The target is a pentapeptide repeat-containing protein from an unclassified Symploca, possibly a single domain of it.

Target sequence: MKLAILQSARLCDAQLQGADIRQADLSGASLLDTNLEGAFIHLADFRKAHHLKQEQIISAHGLARLPDYLNTQ

Starting minibinder: SPHYVSPLAILQIMLYLLRISGAPPSKELLKQAGKLARALLKGDDETAKKIMKKYYGIKDEKLQEDIIKNTKEFLKAIQ

All structures and outcomes here are computed predictions, with no experiment behind them.

The first trial made K50E in the binder's third helix. The starting design had no reliably modelled position on the target, so Lys50 had no known partners. The variant ranked about the same and was not kept. Glu50 made no consistent contact with the target.

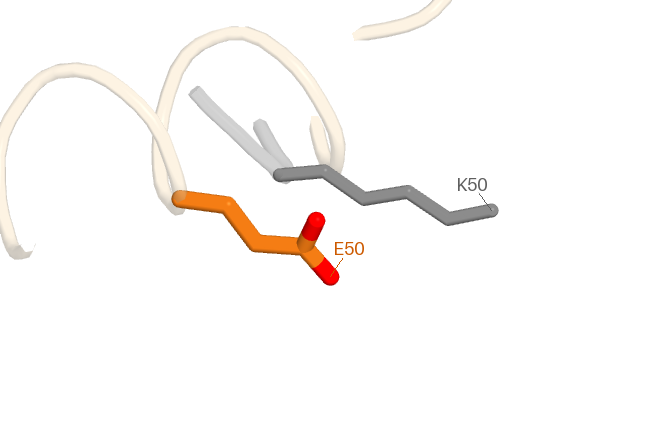
K50E, with no target residue near enough to draw; close-ups show old side chains in gray, new ones in orange and target residues in blue. Throughout, dashed lines are the polar contacts of just the one model drawn; only those that persist from model to model count as bonds in the text.

Trial 2, S6N/F74V, changed a loop serine and a helix 4 phenylalanine, neither with defined contacts. The pair ranked below the start, and its placement was too uncertain to suggest why.

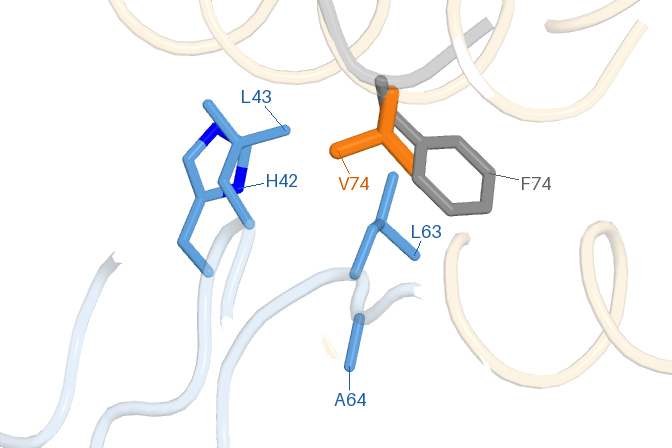
F74V with target His42, Leu43, Leu63 and Ala64.

Trial 3 made Q12M in helix 1, where the glutamine's partners were also unknown. It was predicted to bind more weakly and again gave no trustworthy complex to interpret.

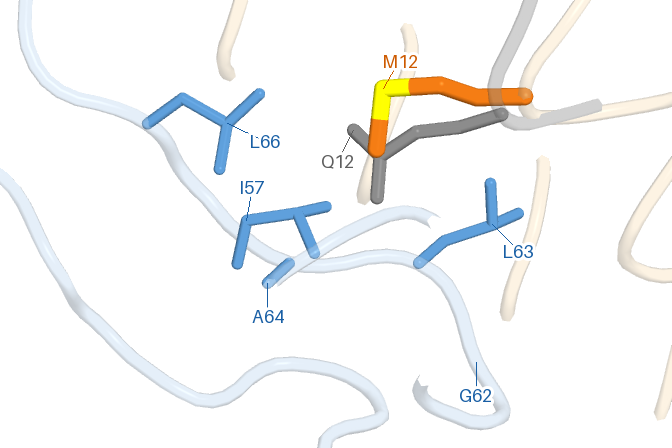
Q12M with target Ile57, Gly62, Leu63, Ala64 and Leu66.

In trial 4, T71E put a charge in place of the unplaced Thr71 of helix 4. The mutation was computed to be unfavorable, and the binding mode remained unresolved.

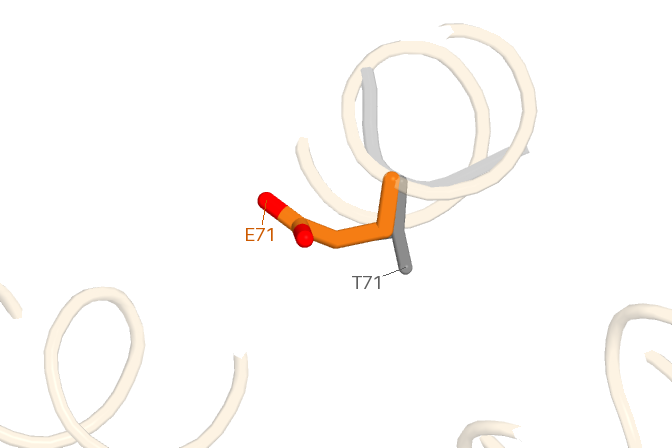
T71E, with the old binder overlaid on the new pose and no target residue within drawing range.

Trial 5, A77L, enlarged a helix 4 alanine that likewise had no assigned contacts. It ranked higher and became the best design so far. The binder now took a defined position, with Leu77 against target Leu43 and Arg65. Leucine probably reached nonpolar surface, including the arginine's hydrocarbon stem, that alanine was too short to cover.

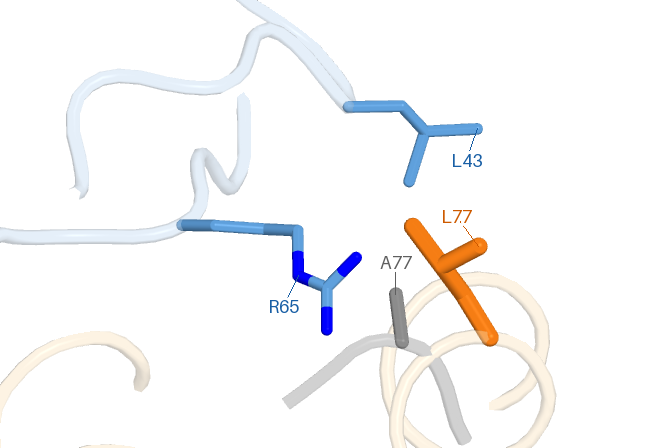
A77L with target Leu43 and Arg65.

Trial 6 added N70Q/F74I to that design. In helix 4, Asn70 had rested against target His42, and Phe74 against target Leu43 and Leu63. Predicted binding was much weaker, and the defined placement was lost. Isoleucine may have filled the space between the leucines less well than a flat ring, though the longer Gln70 could also have been responsible.

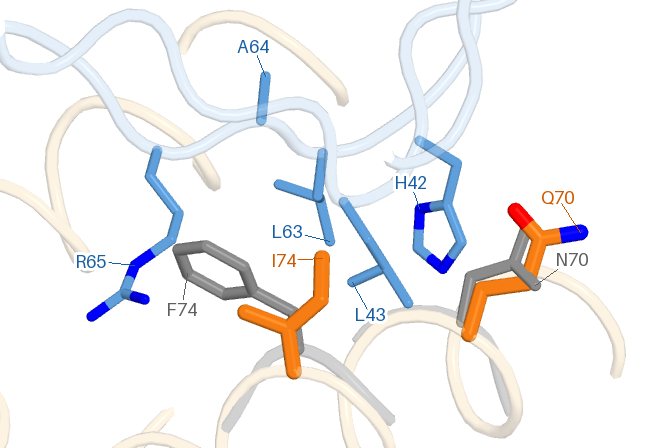
N70Q/F74I overlaid on the earlier pose, with target His42, Leu43, Leu63, Ala64 and Arg65.

Trial 7 was Q12R/E73L. Gln12 had lain against target Leu63, Ala64 and Leu66, while Glu73 hydrogen-bonded to target His42. The variant ranked far lower and could not be docked reliably. A bulky charge on a nonpolar patch and a side chain unable to hydrogen-bond were both plausible causes.

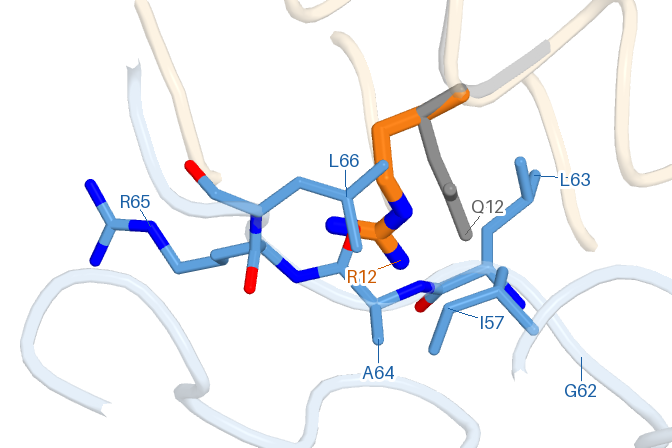
Q12R overlaid on the earlier pose, with target Ile57 and Gly62 through Leu66.

Trial 8 made L8M/Y16W in helix 1, where Leu8 touched target Leu66, Pro67 and Asn71, and Tyr16 covered target Gly62 and Leu63. The ranking was essentially unchanged, so neither was carried forward. Met8 met target Gln54, Ile57 and Leu66, and Trp16 kept only Leu63. Other contacts along the helix shifted too, with gains apparently offsetting losses.

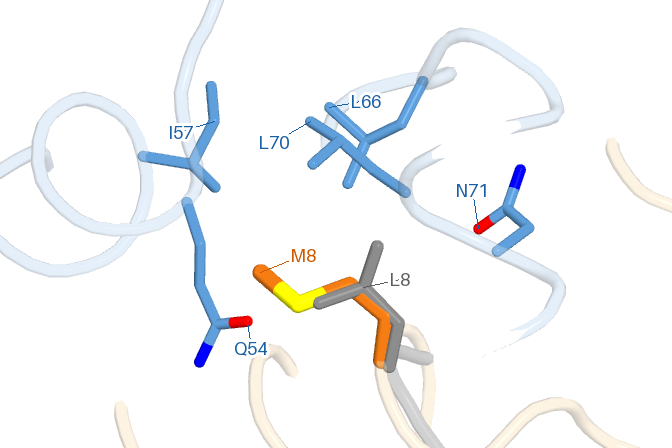
L8M, with the old binder overlaid on the new pose, near target Gln54, Ile57, Leu66, Leu70 and Asn71.

Trial 9, L8T, placed a small polar residue at that same leucine's site beside target Leu66, Pro67 and Asn71. It was predicted to bind more weakly, and the complex became uncertain. This design may have depended on the leucine's nonpolar reach to stay seated.

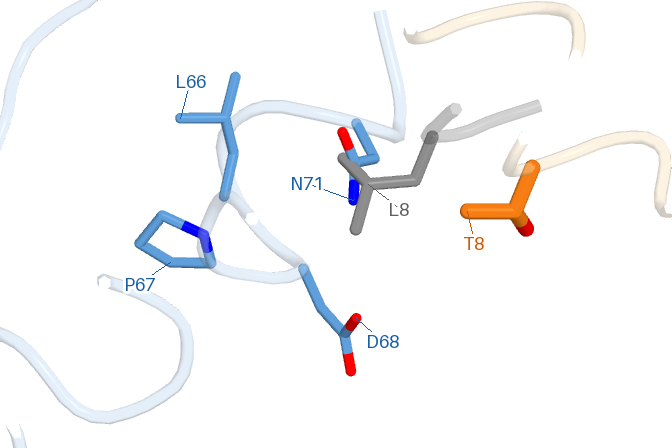
L8T with target Leu66, Pro67, Asp68 and Asn71.

Trial 10, L8V, shortened the same side chain but kept it nonpolar. This too ranked lower, without a dependable placement. Since methionine had been tolerated alongside Y16W, length seemed to matter more than polarity in this background.

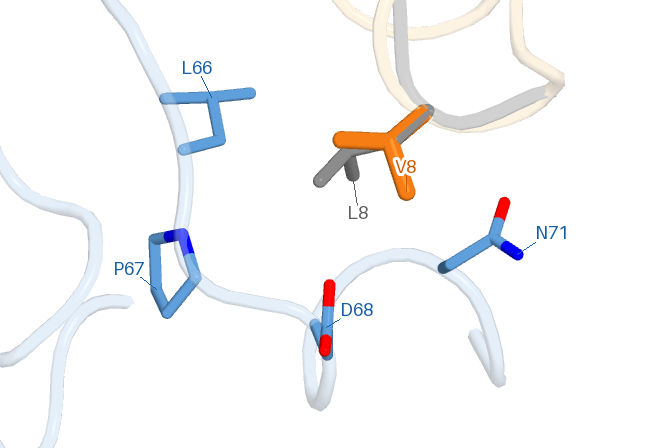
L8V overlaid on the earlier pose, with target Leu66, Pro67, Asp68 and Asn71.

Trial 11 combined Q12M/I78E. Gln12 had sat on target Leu63, Ala64 and Leu66, and Ile78 in helix 4 only grazed target Arg65. The pair was predicted to bind much more tightly and joined A77L in the best design so far. Met12 kept the glutamine's partners and added target Ile57, while Glu78 formed a salt bridge with Arg65. Binder Phe74 also reached target Ala64, and the Leu77 backbone hydrogen-bonded to Arg65.

Methionine suited the nonpolar patch and glutamate the positive charge, but the credit could not be divided. Q12M had been unfavorable in trial 3, in a design that lacked Leu77, and I78E was never tested alone.

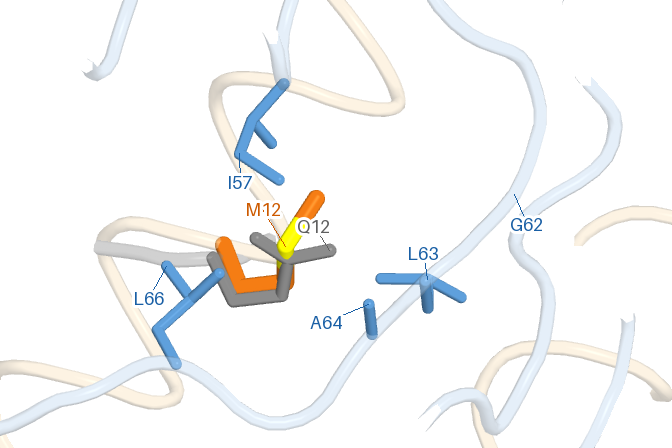
Q12M with target Ile57, Gly62, Leu63, Ala64 and Leu66.

Trial 12 made L11T in helix 1, where the leucine leaned on target Gln54. The computed effect was neutral, and Leu11 stayed. Thr11 had no lasting target contact and binder Leu18 lost touch with target Ile58, suggesting that neither interaction contributed much.

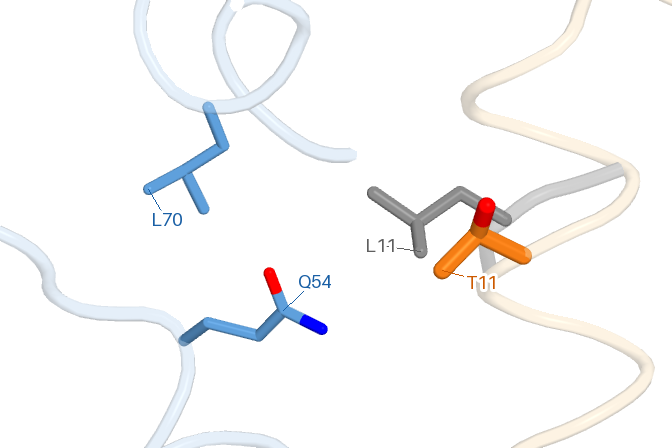
L11T with target Gln54 and Leu70.

In trial 13, I13Y/L77K replaced Ile13, which touched target Leu63, and Leu77, which lay against target Leu43 and Arg65. The combination was computed to be strongly unfavorable, and no clear binding mode survived. Lysine would have brought like charge next to Arg65 and tyrosine may have crowded Leu63, but their effects were not separated.

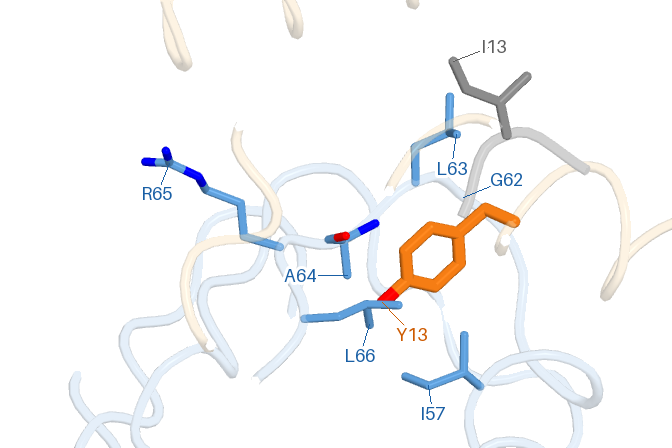
I13Y overlaid on the earlier pose, with target Ile57 and Gly62 through Leu66.

Trial 14 returned to L8T, now with Met12 and Glu78 present and with Leu8 contacting target Leu66, Leu70 and Asn71. It ranked far higher and became the best design so far. Thr8 stayed against Leu66 and hydrogen-bonded to target Asp68 and Asn71. The same mutation had ranked lower in trial 9, so the better-anchored interface may have held the hydroxyl where it could find these polar partners, making the leucine's bulk unnecessary.

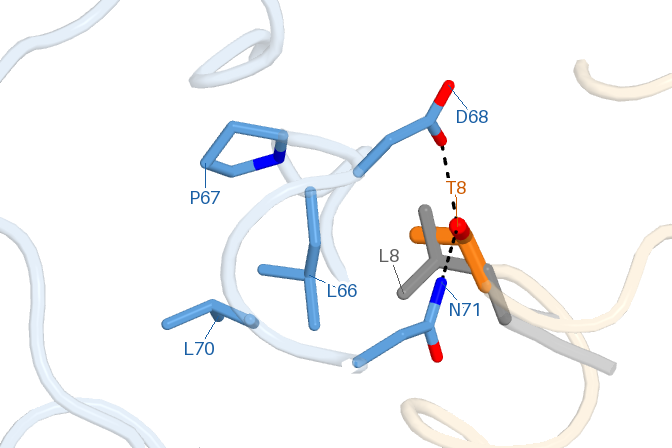
L8T with target Leu66, Pro67, Asp68, Leu70 and Asn71.

Trial 15, Y16E/E73K, altered the tyrosine covering target Gly62 and Leu63 and the glutamate bonded to target His42. The variant was predicted to bind far more weakly. Glu16 still touched the tyrosine's partners, but Lys73 lost steady contact with the target, and binder Ile13 and Leu15 gave up some packing. Both a charge on nonpolar surface and the missing histidine bond could have contributed.

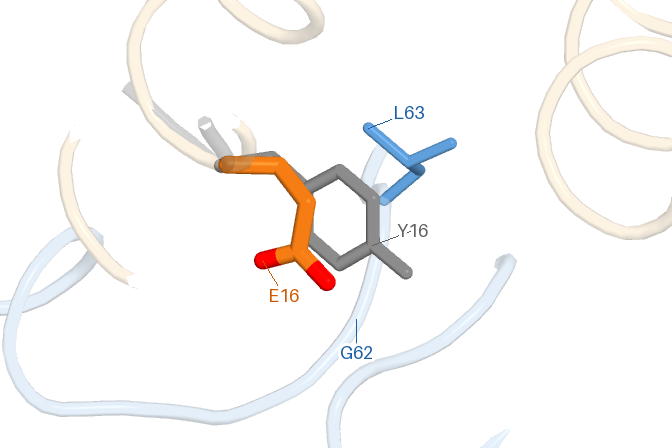
Y16E with target Gly62 and Leu63.

Trial 16, L15V, shortened a helix 1 leucine nestled against target Gln54, Ile57 and Ile58. The design dropped sharply in rank. Val15 kept the isoleucines but no longer reached Gln54, and binder Arg19 lost its contact with target Ile58 and its hydrogen bond to the backbone of target Ser59. The shorter, branched side chain probably underfilled the site and disturbed the next helical turn.

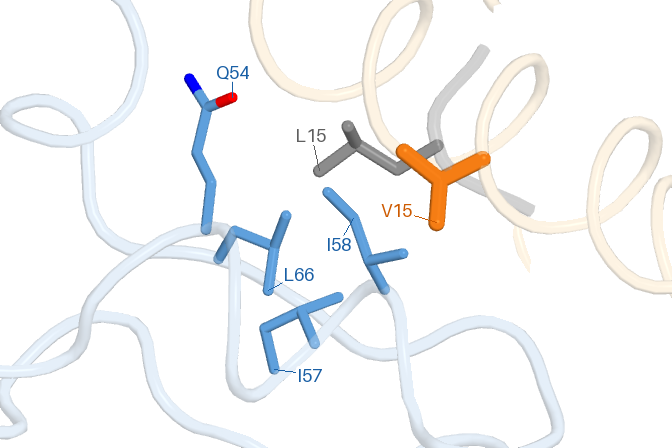
L15V with target Gln54, Ile57, Ile58 and Leu66.

Trial 17, L15Y/L77F, put aromatic rings in place of Leu15, at target Gln54, Ile57 and Ile58, and Leu77, at target Leu43 and Arg65. Predicted binding weakened. Tyr15 kept the leucine's partners, reached target Leu66 and hydrogen-bonded to Gln54. Phe77 also kept its partners and added a backbone hydrogen bond to Arg65, while binder Leu11 lost Gln54. These mostly richer contacts did not explain the lower rank.

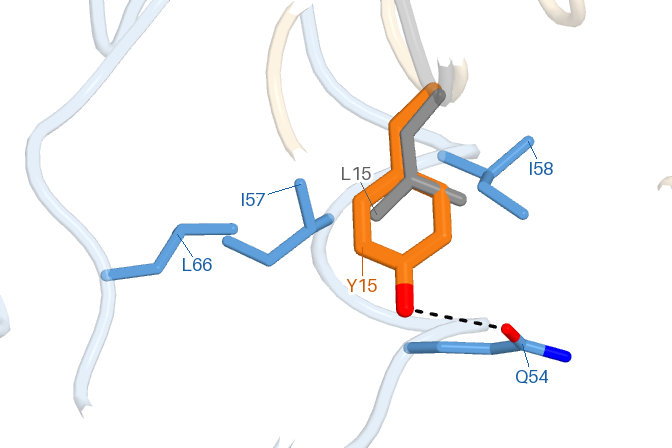
L15Y with target Gln54, Ile57, Ile58 and Leu66.

The best design overall came from trial 14 and carried L8T/Q12M/A77L/I78E. It ranked far above the start and had a confidently predicted interface.

Final sequence: SPHYVSPTAILMIMLYLLRISGAPPSKELLKQAGKLARALLKGDDETAKKIMKKYYGIKDEKLQEDIIKNTKEFLKLEQ

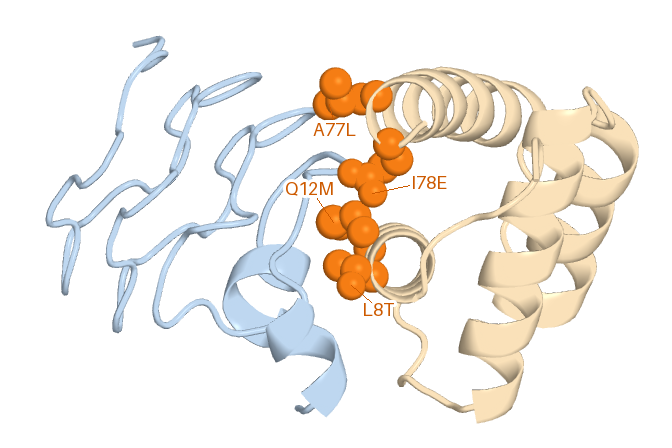
The final complex, with the target in pale blue, the binder in pale orange and the side chains that differ from the start as orange spheres.

For this target, the predictions favor binder helices 1 and 4 presenting a nonpolar core with polar contacts at its edges. On helix 1, Met12, Ile13 and Tyr16 gather around target Leu63, and Leu15 fits against target Gln54, Ile57 and Ile58. At one end, Thr8 offers a hydroxyl to target Asp68 and Asn71, which was favorable only once Met12 and Glu78 were present. At the other, Arg19 hydrogen-bonds to target His61 and the backbone of Ile58 through Ala60, although it was never varied. Position 11 appears more forgiving.

On helix 4, the predictions favor leucine at 77 against target Leu43 and Arg65, and the best design pairs it with an acid at 78 for that arginine. Phe74 covers target Leu63 and Ala64, while Asn70 and the hydrogen-bonding Glu73 meet target His42.

The clearest thing to avoid is shortening Leu15 to valine. Evidence from paired mutations also argues, less firmly, against charges at 12, 16 or 77, replacing Glu73 or Phe74, and aromatic rings at 13, 15 or 77. A mutation that ranks lower in a weakly anchored design can be worth retesting once the rest of the interface has improved.